Client: What is the target, and where does the binder sit on it?

Consultant: It is a CMP/dCMP-type deaminase domain-containing protein from Pseudomonadota. The site is mostly helical, with charged side chains surrounding a few nonpolar ones.

Client: The target sequence is: MTAPLNDEVFLRRSFEVAARARLNGNHPFGAILVGPDGTVLMEQENAYNPTQDMTGHAERVLMTRASQQYSPGFLVQCAMYTSAEPCAMCAGAAYWAGVGRVVYGLSESQLKAITGNHPENPTLDLPCRVVFEAGQRKVEVVGPMLCEEATALHDGVW

My starting design, an 84-residue minibinder, is: SHHHPNLSPQEREVRIVQLLLQRRMRENAGRGPNEDDEEELRELVRAAKESGEWDRDGLGERYDEYQEMSVAELFRAIIEVRRQ

Here is the predicted structure of the unmutated complex.
């Protein structure tokens, strides 16, 4: 059996993606897909711009791309690392794509504390674990994690 | 990355800080530098030296400070440079 994936290393990779999203004029959210052998298969920034896609969350777009390239049987062996806890939409996307594991930085409640009532981030109040536990298959969830580093991505944004 | 020969001094400094931020993020993730980013950074620094921004305007001293900054501090620096 191979060694477990190094969650901190890959989660920090998602923070790099989030920083790129911010530098490119999107909100600071990023996600990556990692295979069972530790290969980073895909990276995805928040993709609200340029089309003003309000559903263009990093996780949702990543799961769309992943489901188009990989079978559910493969994705169940993969992990998604994301800079912030998936909202209910993104958790649903991860569930349907078939990804086996989700690791996140900031929790949705921690993010809400930063963003408040900002009109560009009207947070849902539904933890991703609630969404996954309602499903018919298990999704392993790890987080929050590396919260100070994840918080830094949002400094000065909201 | 791209050559930016017509950047204002402010725009050049912003881009320098952005590249240093990405370098810090890569370092934090245990990754080596991005070669294209490092090439762009060298060209921006060269242009700043040729324009007088490095010595006359003090960008060189700020560059040394930026290299010691955390990610949060680098984001704040971008905001501050844009305000000038």
């Amino acid at each position: 059996m191979t060694a477990p994936l190094n969650d901190e290393v890959f989660l920090r990779r998602s923070f790099e993606v989030a920083a790129r999203a911010r530098l490119n004029g999107n909100h600071p959210f990023g996600a990556i897909l990692v295979g069972p052998d530790g290969t980073v298969l895909m990276e995805q920034e928040n993709a609200y711009n340029p089309t003003q896609d309000m559903t263009g969350h990093a996780e949702r777009v990543l799961m769309t791309r992943a489901s188009q390239q990989y079978s559910p049987g493969f994705l169940v062996q993969c992990a998604m690392y994301t800079s912030a806890e998936p909202c209910a939409m993104c958790a649903g996307a991860a569930y349907w794509a078939g990804v086996g594991r989700v690791v996140y930085g900031l929790s949705e409640s921690q993010l809400k504390a930063i963003t408040g009532n900002h009109p560009e981030n009207p947070t849902l109040d539904l933890p991703c674990r609630v969404v996954f536990e309602a499903g018919q298959r298990k999704v392993e969830v790890v987080g929050p994690m590396l919260c100070e580093e994840a918080t830094a991505l949002h400094d000065g944004v909201w | 990355s791209h050559h930016h020969p017509n950047l204002s001094p402010q725009e050049r400094e912003v881009r320098i800080v952005q590249l240093l931020l990405q370098r810090r993020m890569r370092e934090n993730a245990g990754r080596g530098p991005n070669e294209d980013d490092e090439e762009e950074l060298r060209e921006l620094v060269r242009a700043a030296k040729e324009s007088g921004e490095w010595d006359r305007d003090g960008l060189g001293e700020r560059y040394d400070e930026y290299q010691e900054m955390s990610v949060a501090e680098l984001f704040r620096a971008i905001i501050e440079v844009r305000r000038q």

How do they fit together?

Consultant: All structures here, and the effects of all sequence changes, are inferred by computation rather than measured. The binder's first helix and the following loop lie along the target helix bearing R12, E16, A19 and L23. Its fifth helix meets target A19, R22, A152 and D155.

Client: Binder R31, in that loop, forms a salt bridge with target E16 and rests against R13, close to the positive charges of both R13 and R20. Would R31N disrupt binding?

Consultant: Yes, binding is predicted to suffer, and the model finds no reliable placement for the binder. Asparagine removes the like-charge crowding but cannot make the salt bridge, which probably matters more.

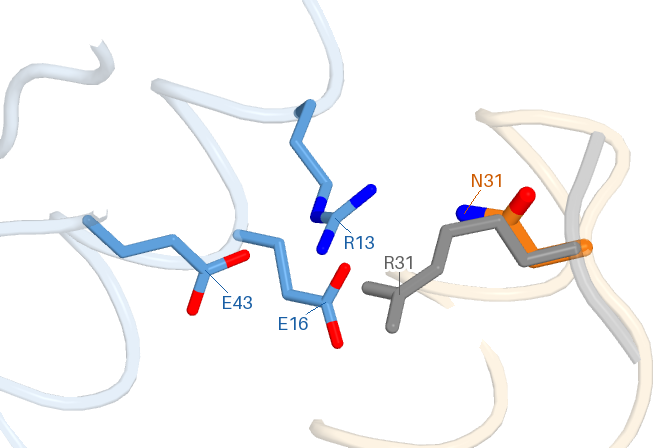
R31N overlaid on the earlier pose near target R13, E16 and E43, with the old side chain gray, the new one orange and target residues blue. Dashes in these pictures mark polar contacts in a single prediction; the text goes by what most predictions agree on, which may be fewer bonds.

Client: Binder F75, in the fifth helix, lies against target A19 and R22. Does the F75E variant bind more tightly than the starting design?

Consultant: No; predicted binding is weaker, with no dependable pose. Glutamate might seem a partner for R22, but the ring presumably supplies nonpolar packing that a carboxylate cannot.

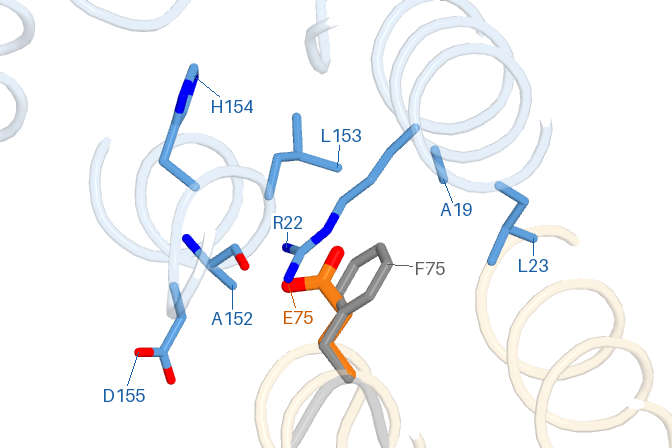
F75E overlaid on the earlier pose, with target residues including A19, R22 and A152.

Client: Binder N28, in the first helix, only grazes target R12. After N28M, how well does the binder bind?

Consultant: Probably better than before, by the prediction, so this becomes the current lead. M28 packs against target E149, and binder A72 gains contact with target D155. The longer, flexible side chain seems to reach surface that asparagine misses.

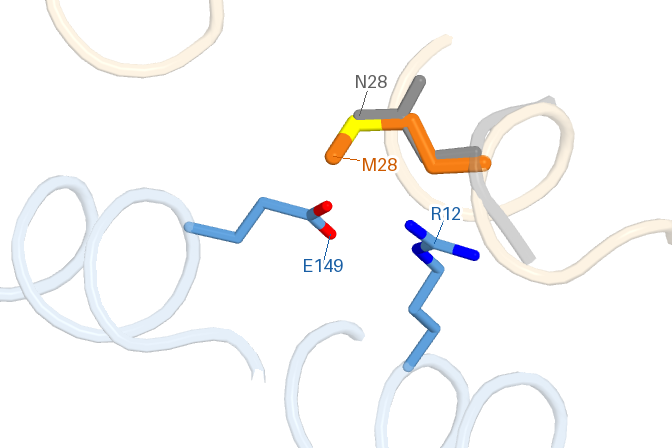
N28M beside target R12 and E149.

Client: Binder A29 sits against target R12, and F75 against A19 and R22. With A29I/F75Y, would you call the result a stronger or weaker binder?

Consultant: Much weaker in the prediction, with no convincing complex. Isoleucine adds bulk and tyrosine adds a hydroxyl. Either could crowd the interface, and this design cannot separate them.

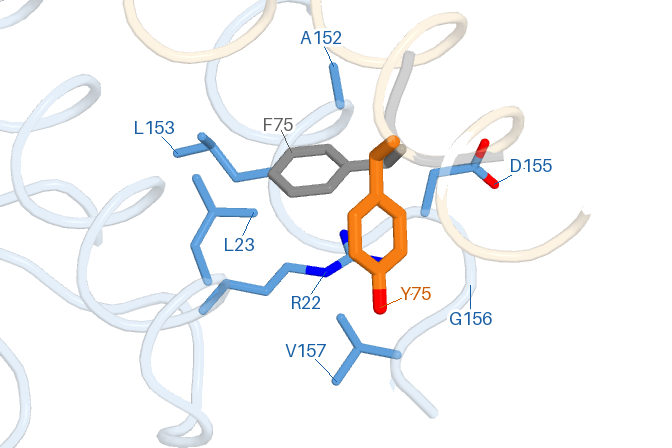
The F75Y replacement overlaid on the earlier pose, with target residues including R22, L23 and A152.

Client: Binder I79, in the fifth helix, just brushes target R22 and G156. True or false: relative to the current lead, I79L would favor binding.

Consultant: False; it is predicted to disfavor binding strongly, leaving the pose uncertain. Such light contacts do not explain that. Moving the side chain's branch might disturb the binder's own packing.

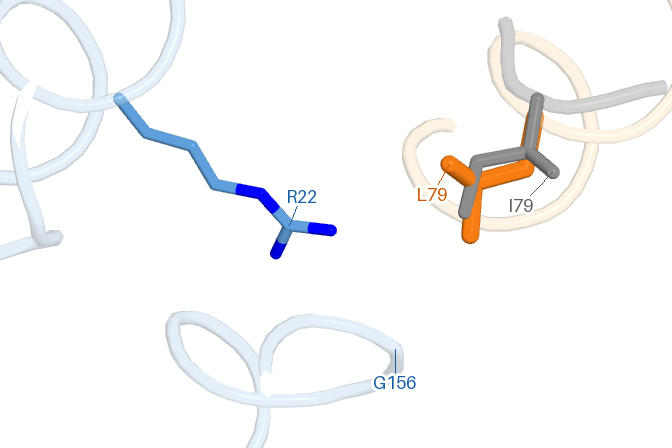
I79L near target R22 and G156.

Client: Binder M28 leans on target E149, and F75 covers A19 and R22. Would M28D/F75I disrupt binding?

Consultant: Yes, severely, according to the model, which cannot settle on a pose. Aspartate could bring a negative charge near E149, and isoleucine lacks the ring's broad face. Either or both may be responsible.

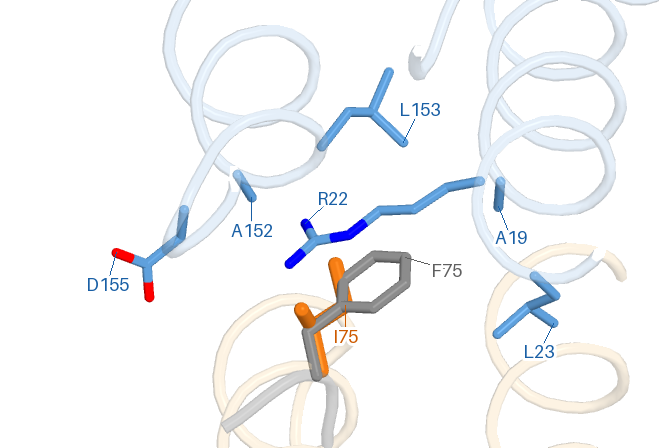
The F75I replacement overlaid on the earlier pose, with target residues including A19, R22 and L23.

Client: Back to binder A29, against target R12. Does the A29M variant bind more tightly than the current lead?

Consultant: No; predicted binding is far weaker, and no reliable arrangement emerges. If even flexible methionine is not accommodated, the helix probably passes too close to the target here for a large side chain.

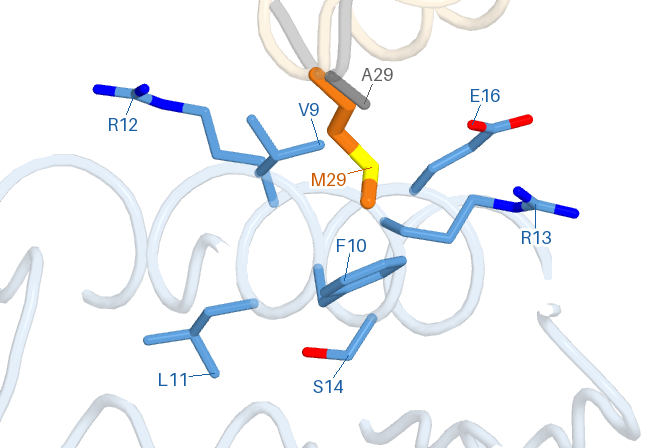
A29M overlaid on the earlier pose, with target residues including V9, R12, R13 and E16.

Client: Binder F75 contacts target A19 and R22, while I79 skims R22 and G156. After F75M/I79L, how well does the binder bind?

Consultant: Probably far less well, as the prediction yields no trustworthy pose. I79L already does comparable damage alone, so we learn only that methionine at 75 does not rescue it.

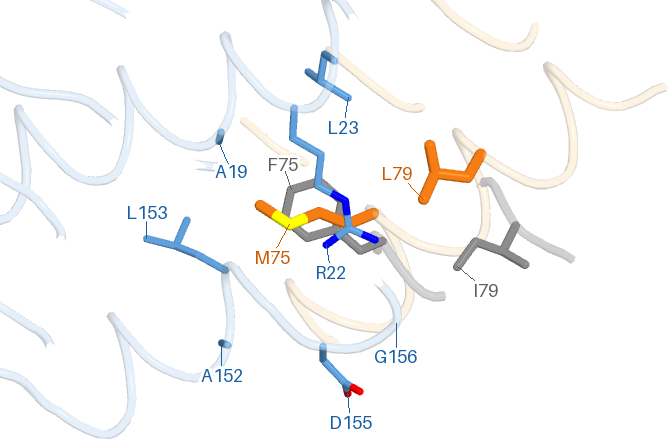
F75M/I79L, with target residues including A19, R22 and G156.

Client: Binder V71, in the fifth helix, has a marginal contact with target A152. Would V71I make a stronger or weaker binder?

Consultant: A much weaker one is predicted, without a well-defined complex. That faint contact offers little explanation, though there may be no room for an extra carbon.

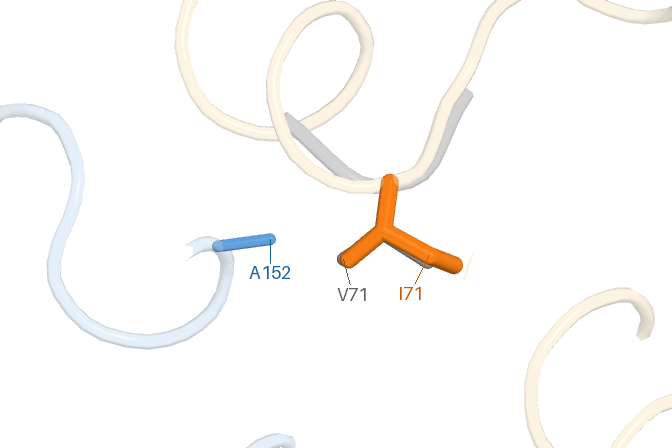
V71I beside target A152.

Client: Consider binder M28 again, resting on target E149. True or false: M28I would favor binding over the current lead.

Consultant: False; the model has it strongly disfavoring binding and cannot place the binder with confidence. Nonpolar character alone seems insufficient. Isoleucine is shorter and branches next to the backbone, so it may lack methionine's reach.

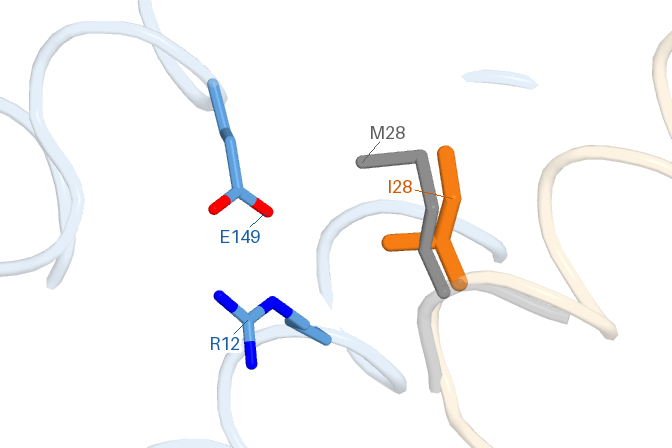
M28I near target R12 and E149.

Client: Binder R31 still pairs with target E16 and lies along R13. Would R31Y disrupt binding?

Consultant: Yes, predicted binding falls sharply, and the pose becomes unreliable. Tyrosine could in principle stack against an arginine, but like asparagine it offers E16 no positive charge.

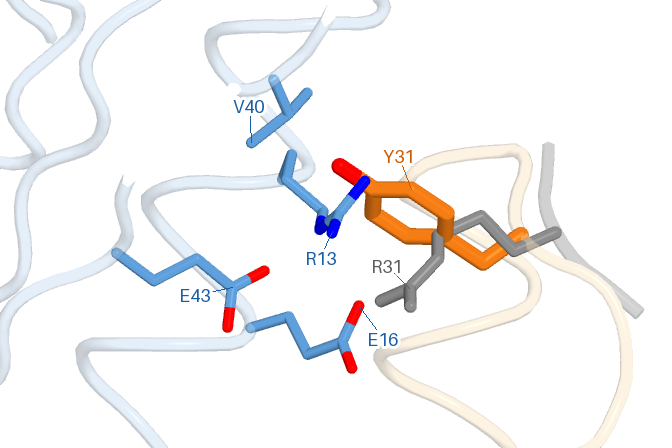
R31Y overlaid on the earlier pose near target R13, E16, V40 and E43.

Client: Does M28Y, replacing the binder's methionine against target E149, give tighter binding than the current lead?

Consultant: No; binding is expected to be weaker. Y28 only grazes target R12, as the original asparagine does, and both the E149 contact and binder A72's packing on target D155 disappear. The rigid ring apparently cannot follow methionine's path.

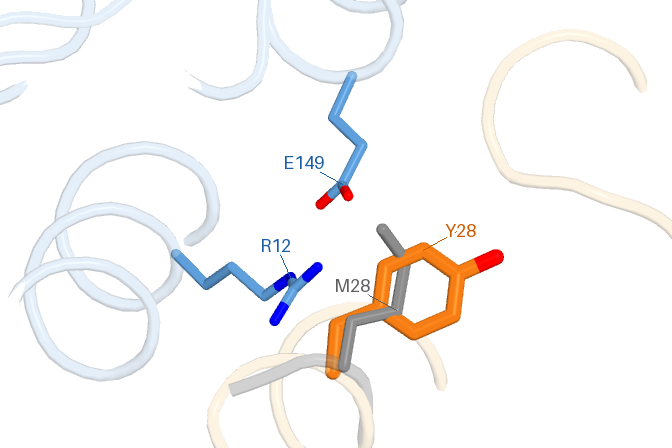
M28Y near target R12 and E149.

Client: R31K keeps a positive charge where the binder meets target E16 and R13. How well does that variant bind?

Consultant: Probably far less well; no credible pose is predicted. Charge alone therefore seems inadequate. Arginine's length and flat, hydrogen-bonding tip may let it engage E16 while lying against R13, a combination that lysine, tyrosine and asparagine lack.

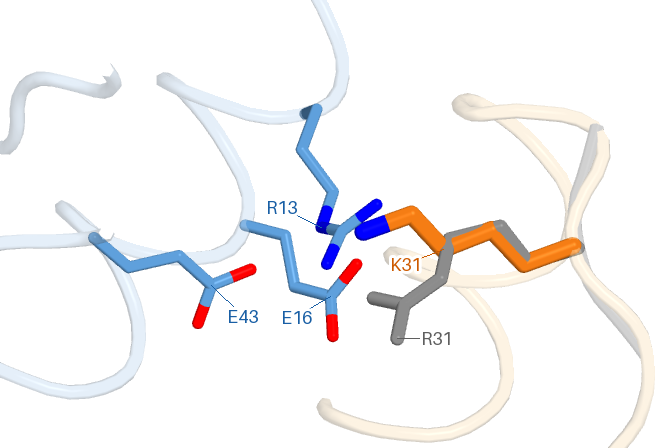
R31K overlaid on the earlier pose near target R13, E16 and E43.

Client: If A29I were made alone, where the binder touches target R12, would you call the result stronger or weaker?

Consultant: Far weaker, as modelled, with no settled placement. Together with A29M, that suggests a tight space. It also means A29I could account for the A29I/F75Y result, leaving tyrosine's own effect unknown.

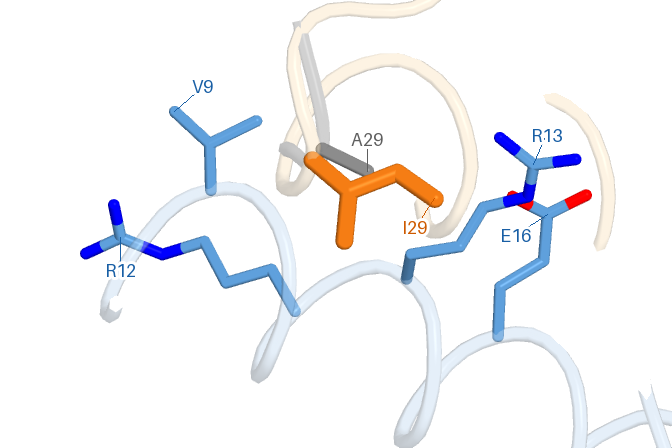
A29I overlaid on the earlier pose near target V9, R12, R13 and E16.

Client: True or false: F75L, replacing the binder's ring over target A19 and R22, would favor binding.

Consultant: False; predicted binding drops steeply, and the complex is poorly defined. Leucine is nonpolar but smaller, and glutamate also does poorly here, so the spot probably needs phenylalanine's broad, flat surface.

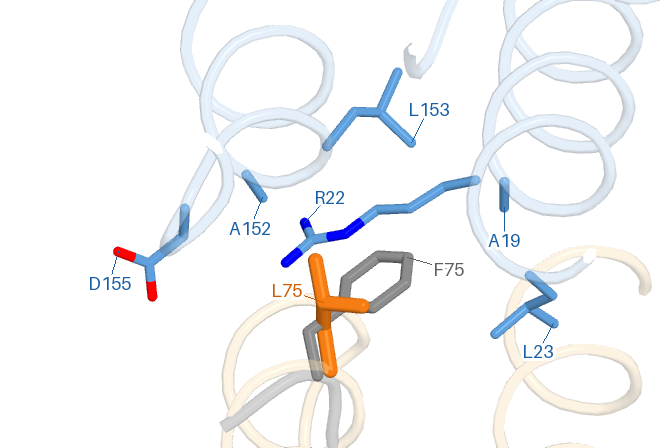
F75L overlaid on the earlier pose, with target residues including A19, R22 and L23.

Client: Binder L7, in a loop near the start of the chain, has no consistent contact with the target. Would L7D disrupt binding?

Consultant: No, it is predicted to enhance binding, and it joins N28M in the current lead. D7 makes no consistent contact either, so the interface does not explain the gain. Aspartate might stabilize the start of the nearby helix, but that is conjecture.

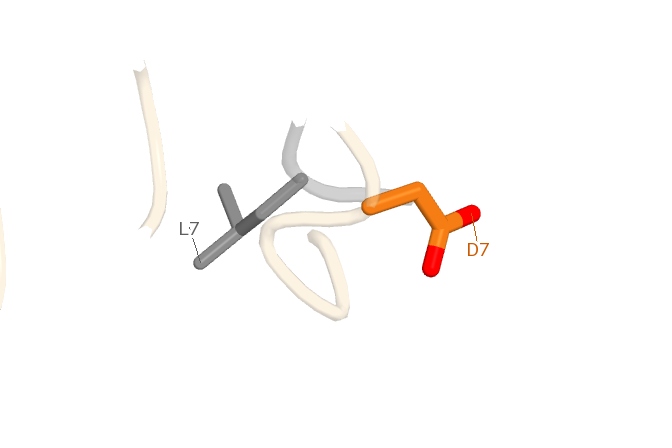
L7D, with no target residue close enough to be drawn.

Client: Binder Q18, in the first helix, rests on target L23, and A72, in the fifth, on target D155. Does the Q18E/A72S variant bind more tightly than the current lead?

Consultant: Yes, tighter binding is predicted, and both replacements carry forward. E18 keeps the L23 contact, while S72 only brushes target A152 and D155. A negative charge may suit this arginine-rich target helix, but no new salt bridge appears, and neither replacement can be credited alone.

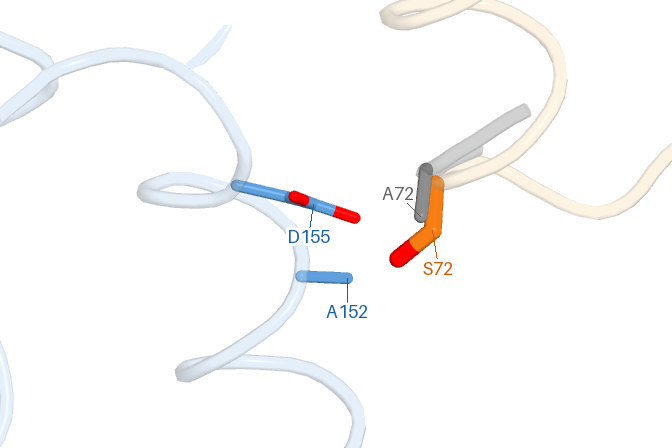
The A72S replacement beside target A152 and D155.

Client: Binder Q22, in the first helix, now lies against target R20 and L23. After Q22M, how well does the binder bind?

Consultant: Probably better than before, the prediction says, so it is kept. M22 holds both contacts and adds target E16 and A19, while binder L21 now packs against L23. Methionine likely suits this patch because it can cover A19, L23 and the carbon stems of the charged residues without burying a polar amide.

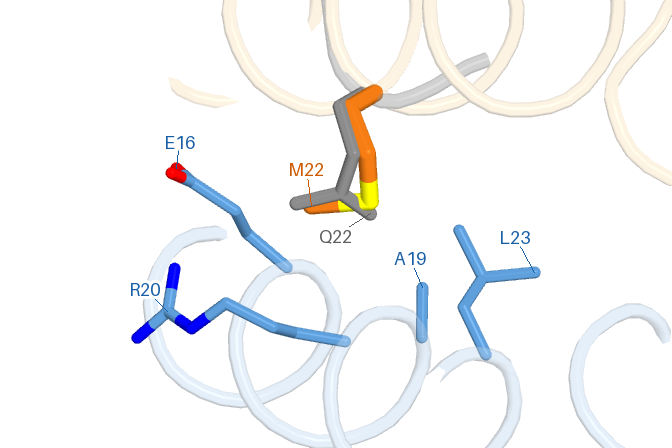
Q22M among target E16, A19, R20 and L23.

Client: Which design is best overall?

Consultant: That one, carrying L7D/Q18E/Q22M/N28M/A72S. It is predicted to bind far better than the starting design, with a confidently modelled interface. Its sequence is: SHHHPNDSPQEREVRIVELLLMRRMREMAGRGPNEDDEEELRELVRAAKESGEWDRDGLGERYDEYQEMSVSELFRAIIEVRRQ

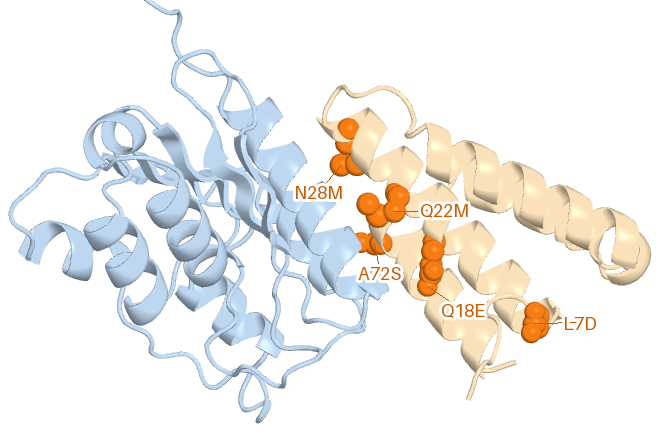
The whole final complex, with the target pale blue, the binder pale orange and side chains that differ from the start as orange spheres.

Client: So what does this target want from a binder?

Consultant: The predictions favor a nonpolar center with salt bridges around it. In the binder's first helix, M22 and M25 cover target E16 and A19, with M25 also reaching F15, while E18, L21 and M22 gather around target L23. Position 28 does best with flexible methionine reaching target E149. From the fifth helix, F75 spreads over target A19, R22 and A152. Binder R26 and R31 pair with target E16, and R76 with target D155, although M25, R26 and R76 are never varied here, so their roles rest on modelled contacts alone.

The predictions also favor keeping alanine at binder position 29, arginine at 31 and phenylalanine at 75. They count against bulk at 29, branched or aromatic side chains at 28, and leucine or glutamate at 75. Even conservative replacements such as R31K, V71I and I79L are best avoided, since this interface appears to depend on side-chain shape as well as charge and hydrophobicity.